Engineer: The target is an immunity protein Imm33 domain-containing protein from Paraburkholderia, possibly a single domain of it: MSRENHPDDAMRTVCARFGATFAGCDMSLKVGISRNVGEGVRPIHGIRLEPEGDTCGWYIWAGEFRDDLDFFVPLHAAHLHQWAPLVVPYLGLARGWRFLITETYEDVWLDPQPPF

The starting design is a 94-residue minibinder: GRLLIVNFLSSVNPNSFTSPKVIREMAKDPEVRRLLLEALRKAKEAGFPEESSESFSFFDYRRTVDGKTVYVVGFDSIKSLKEFIELFERYRNQ

How does it sit?

Analyst: Every structure and outcome here is computed rather than measured. The binder's second strand lays Phe59, Tyr61 and Arg63 across a target surface formed by Pro43, Leu100, Tyr105, Asp107 and Trp109. Its first strand also meets Tyr105, and a loop reaches the target's Arg42 and Gly63.

Engineer: Start with F17M and R63F. Binder Phe17 rests on target Gly63, while Arg63 lies against Trp109 and forms a salt bridge with Asp107. Do they compromise recognition?

Analyst: Yes, predicted recognition is badly compromised, with no reliable pose. Phenylalanine cannot pair with Asp107's charge, a plausible cause, though F17M may contribute.

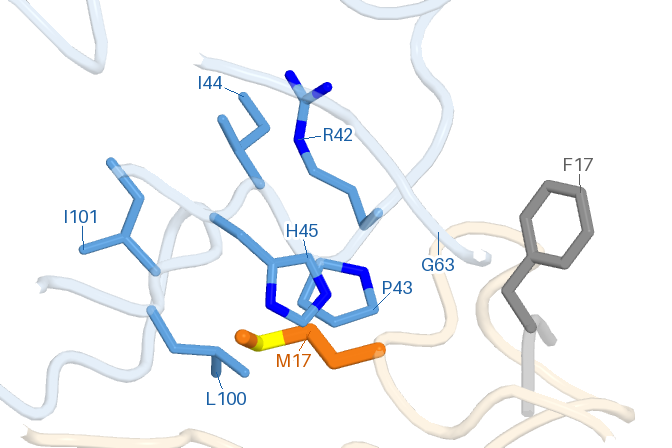
F17M laid onto the earlier pose near target Pro43, Gly63 and Leu100, with the old side chain gray, the new orange and target residues blue. Throughout, dashed lines are the polar contacts of just the one model drawn; the text follows the consensus of the predictions, so the two can differ.

Engineer: Binder Leu9 contacts target Tyr105, and Thr18 grazes Glu64. Tell me plainly whether L9N with T18E helps or harms.

Analyst: It harms predicted binding greatly, leaving the placement uncertain. Asparagine gives up a greasy contact, and glutamate could repel Glu64; either might be responsible.

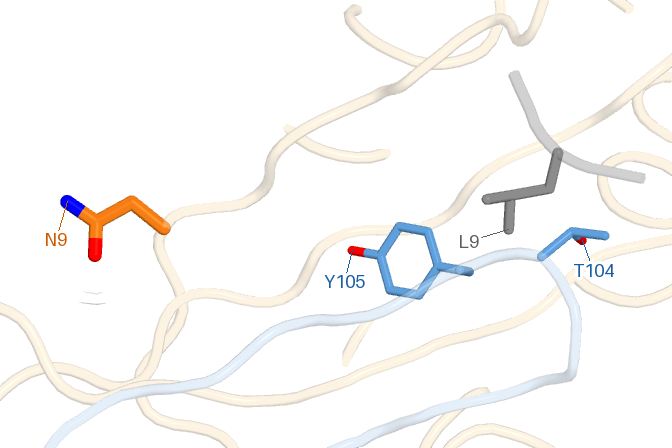
L9N laid onto the earlier pose, with target Thr104 and Tyr105.

Engineer: Binder Pro14 has no steady contact. Tyr61 touches target Leu100 and Trp109 and hydrogen-bonds to Tyr105 and Asp107. True or false: P14L with Y61H would favor binding.

Analyst: False; binding is predicted to suffer severely, and no dependable complex emerges. Histidine probably cannot match tyrosine's reach, though losing proline could also loosen the loop.

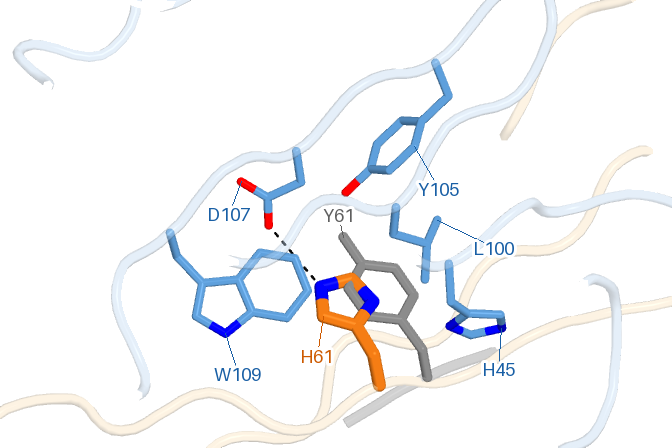
Y61H with target Leu100, Tyr105, Asp107 and Trp109.

Engineer: I'm deciding whether to order Y61H with N7E. Binder Asn7, like Tyr61, hydrogen-bonds to target Tyr105. Better or worse?

Analyst: Far worse in the prediction, again without a trustworthy pose. The shared Y61H is suspect, but it never appears alone.

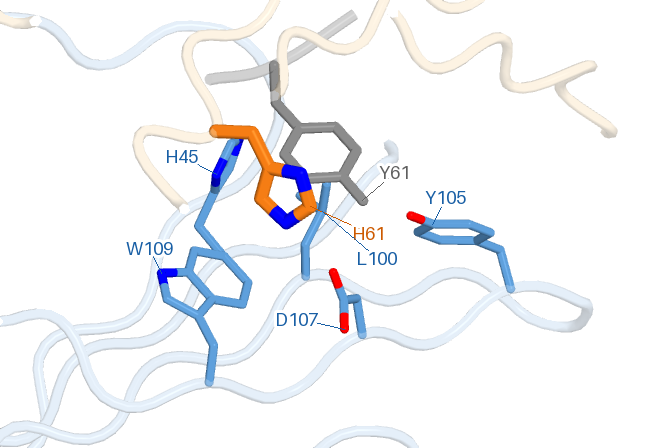
Y61H in this mutant, near target His45, Tyr105 and Asp107.

Engineer: Binder Asn13 touches target Arg42, and Phe59 nestles against Pro43, Leu100 and Tyr105. Does binding survive N13R and F59Y intact?

Analyst: No, modelled binding weakens sharply, with no clear docking. Arginine could repel Arg42, or the added hydroxyl could be unwelcome in a nonpolar patch.

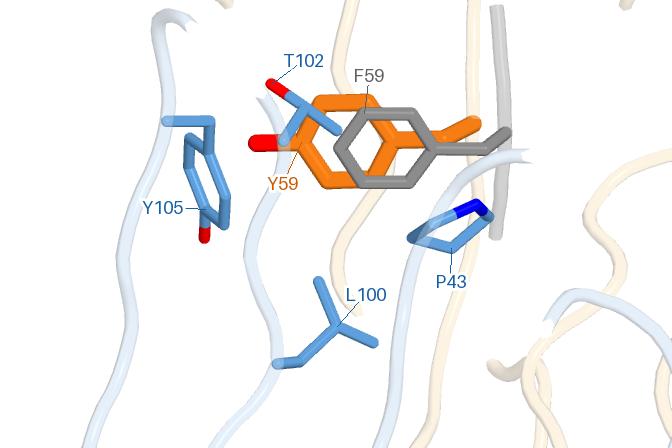
F59Y laid onto the earlier pose, with target Pro43, Leu100, Thr102 and Tyr105.

Engineer: N7S and T18R replace the binder residues meeting target Tyr105 and brushing Glu64. Gain, loss or no change?

Analyst: Essentially no predicted change, so the starting design stays. The pose shifts: Ser7 loses Tyr105, Arg18 forms a salt bridge with Glu64, and binder Phe56 reaches Thr102. The gains may offset the loss.

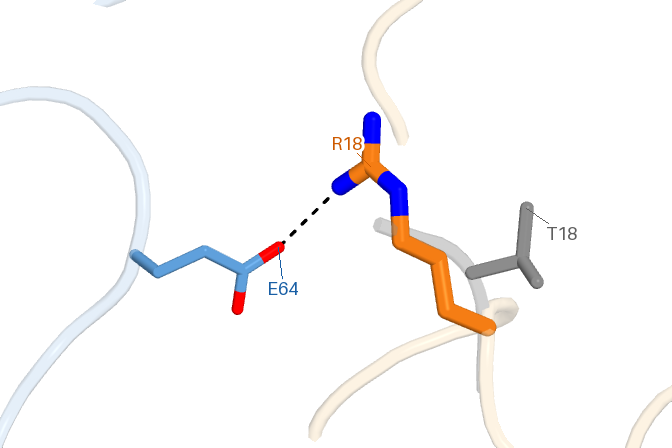
T18R with target Glu64, the old binder laid onto the new pose.

Engineer: N7Q and Y61E alter binder residues that hydrogen-bond to target Tyr105, with Tyr61 also bonding to Asp107. Do they compromise recognition?

Analyst: Yes, severely, by prediction, and the pose is unresolved. Glutamate removes the ring and brings negative charge near Asp107, which seems likelier to hurt than N7Q.

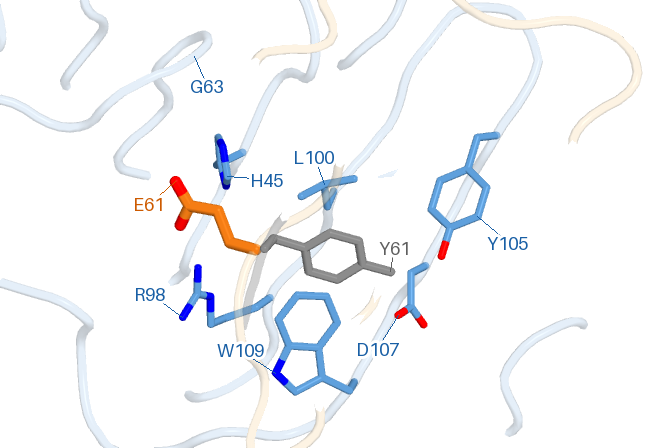
Y61E laid onto the earlier pose, with target Leu100, Tyr105, Asp107 and Trp109.

Engineer: Binder Phe58, on the second strand, and Gly74, on the third, have no steady target contact. Do F58W and G74V help or harm?

Analyst: They help predicted binding greatly, and this becomes the working design. Val74 meets target Tyr105, while Trp58 stays out of contact. The pose shifts, bringing binder Leu3 and Glu54 to Thr104, and Phe56 to Thr102. Valine suits strands and may fill space glycine left empty, but the mutations share the credit.

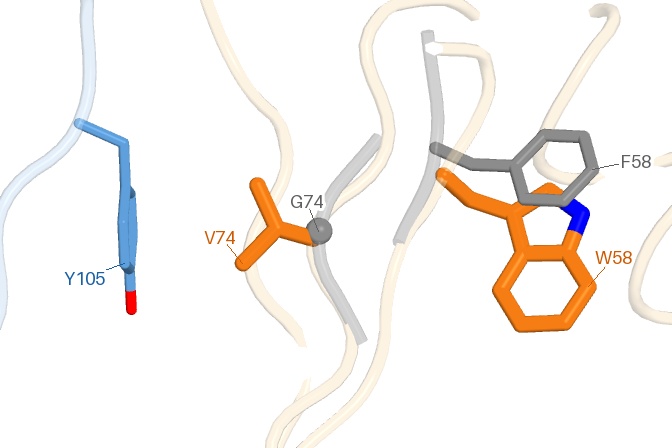
G74V and F58W, with target Tyr105.

Engineer: Binder Leu3 now touches target Thr104 and Tyr105, and Phe17 sits against the target's Trp61, Phe65 and Pro115. True or false: L3F with F17Y would favor binding over the working design.

Analyst: False; it is expected to disfavor binding. Phe3 keeps leucine's partners, but Tyr17 loses its hold. That nonpolar patch may tolerate a hydroxyl poorly.

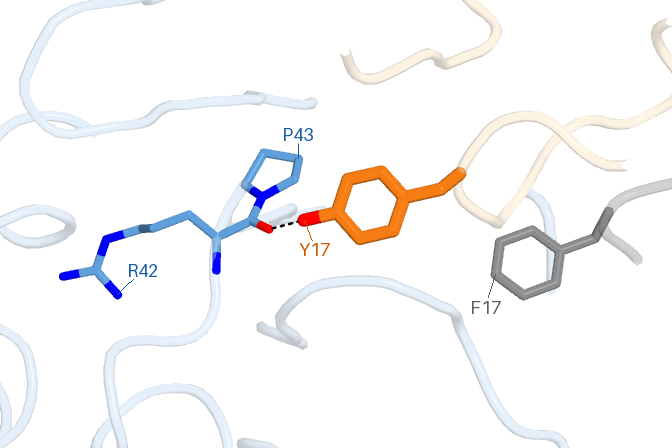
F17Y near target Arg42 and Pro43, the old binder laid onto the new pose.

Engineer: Suppose I order L3Y with F17Y, replacing those same residues. Better or worse?

Analyst: Worse; computed binding drops. Tyr3 keeps its neighbors and hydrogen-bonds to target Thr104, but binder Glu54 loses its bond there. Tyr17 only skims Glu64, again suggesting a poor fit, although position 3 changes too.

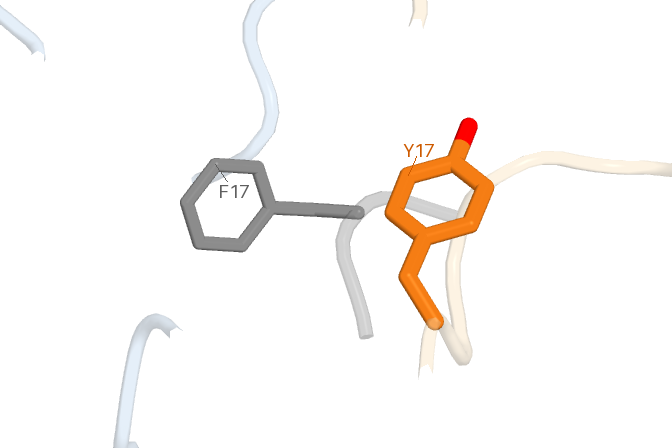
F17Y, the old binder laid onto the new pose, with no target residue close enough to draw.

Engineer: Binder Phe59 now covers target Pro43, Leu100, Thr102 and Tyr105, while Arg62 brushes Trp109. Does binding survive F59L and R62Y?

Analyst: No, predicted binding falls steeply, without a credible pose. Leucine may underfill the space, and tyrosine also fared poorly here, so the fit may be specific to phenylalanine. Both came with other mutations, however.

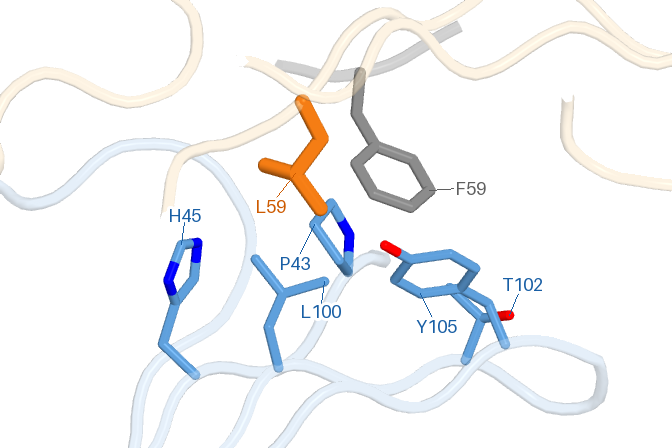
F59L laid onto the earlier pose, with target Pro43, Leu100, Thr102 and Tyr105.

Engineer: Y61L with R62Y replaces the binder ring spanning target Leu100, Tyr105, Asp107 and Trp109, plus the arginine grazing Trp109. Gain, loss or no change?

Analyst: A large predicted loss, with the docking in doubt. Like histidine and glutamate, leucine presumably cannot reproduce tyrosine's combination of packing and hydrogen bonding. R62Y could also be responsible.

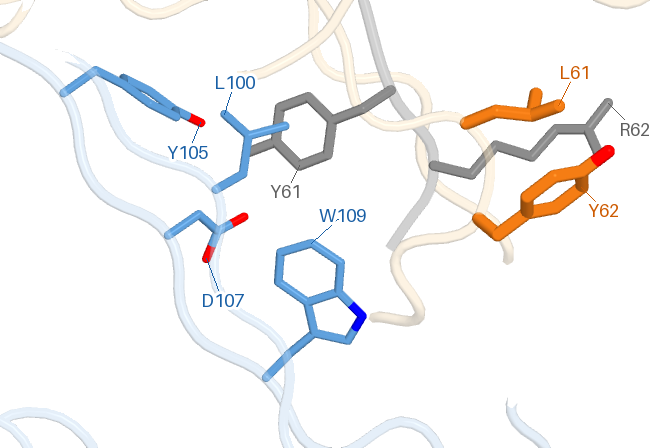
Y61L and R62Y laid onto the earlier pose, with target Leu100, Tyr105, Asp107 and Trp109.

Engineer: Binder Met26 and Leu35, in the first and second helices, lack steady target contacts. Do M26L and L35E compromise recognition?

Analyst: No, predicted recognition improves, and both join the working design. Neither new residue engages the target, so contacts don't explain it. They might steady the binder's fold.

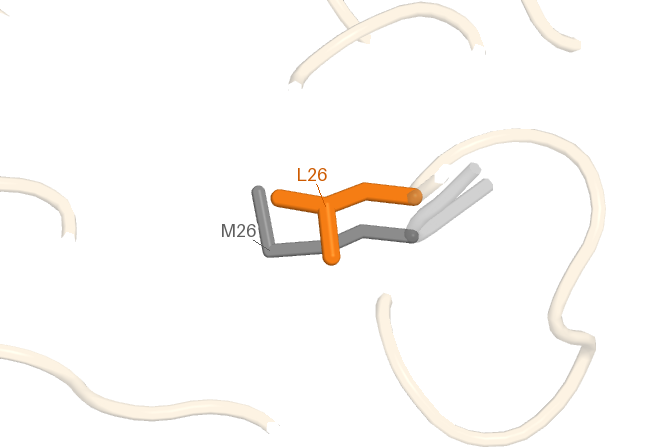
M26L, with no target residue close enough to draw.

Engineer: Binder Val22, in the first helix, and Ser55, in a loop, also lack steady contacts. Plainly, do V22L and S55P help or harm?

Analyst: They harm modelled binding. Neither gains a contact, leaving the cause unclear. Proline might constrain the loop carrying binder Glu54 and Phe56.

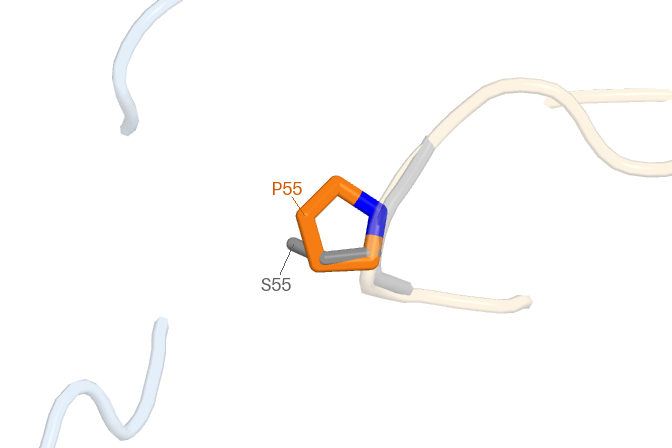
S55P, with no target residue within drawing range.

Engineer: Like Ser55, binder Asp60 on the second strand has no steady target partner. True or false: S55P with D60M would favor binding.

Analyst: False; predicted binding declines. Neither new side chain engages, yet binder Phe17 loses target Phe116, and Arg63 loses a hydrogen bond to the target's Val108 backbone. The effect looks indirect, with S55P a recurring but unproven suspect.

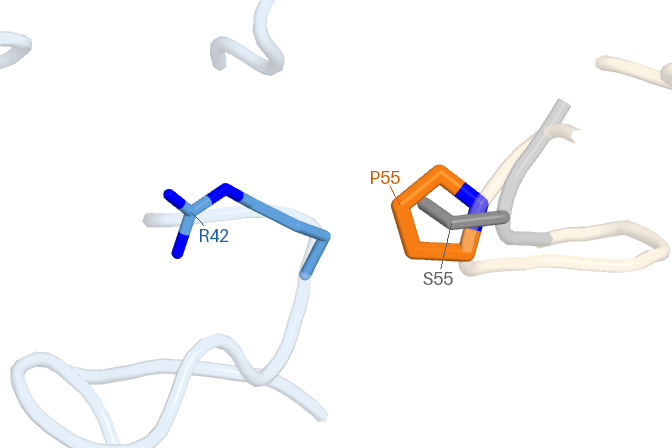
S55P with target Arg42.

Engineer: Binder loop residue Ser16 holds no steady contact, and Phe56 leans on target Thr102. If I order S16Y with F56Y, should I expect better or worse?

Analyst: Worse, as computed. The pose shifts, Tyr16 merely brushes Arg42, Thr102 and Thr104, and Tyr56 loses Thr102. Binder Glu54 also stops packing against Thr104. Added bulk at either position may displace these loops.

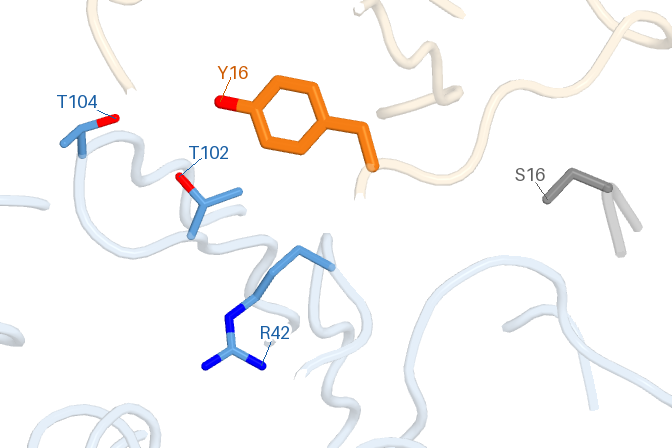
S16Y near target Arg42, Thr102 and Thr104, the old binder laid onto the new pose.

Engineer: Which design comes out best?

Analyst: The one carrying M26L, L35E, F58W and G74V, predicted to bind far better than the start, with a confident interface: GRLLIVNFLSSVNPNSFTSPKVIRELAKDPEVRRELLEALRKAKEAGFPEESSESFSWFDYRRTVDGKTVYVVVFDSIKSLKEFIELFERYRNQ

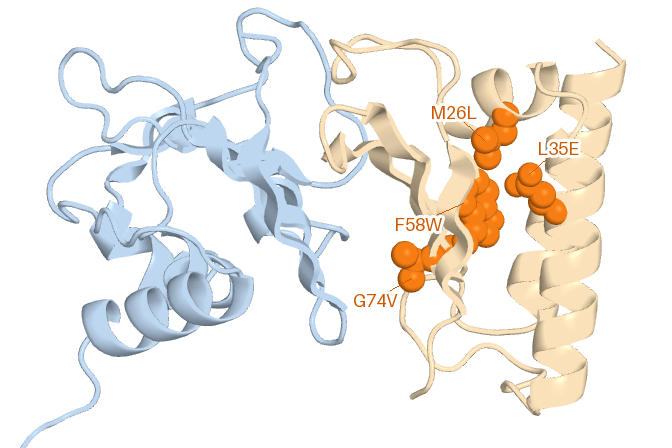
The whole final complex, target pale blue and binder pale orange, with side chains that differ from the start as orange spheres.

Engineer: What does this target want from a binder?

Analyst: The predictions favor nonpolar side chains around target Tyr105, supplied by binder Leu3, Ile5, Phe59 and Val74. They favor phenylalanine at 59 over Pro43 and Leu100, tyrosine at 61 bonding to Tyr105 and Asp107, and arginine at 63 pairing with Asp107 beside Trp109.

Binder Phe17 supplies a nonpolar ring for the patch around the target's Trp61, Phe65, Pro115 and Phe116. Around the edges, binder Lys21 pairs with Glu64, Glu54 bonds to Thr104, and Phe56 rests on Thr102.

Since mutations came in pairs, the cautions are inferences. The predictions argue against replacing binder Tyr61 or Arg63, shrinking Phe59, adding hydroxyls to Phe17, Phe56 or Phe59, putting proline at 55, and placing like charges opposite the target's Arg42, Glu64 or Asp107.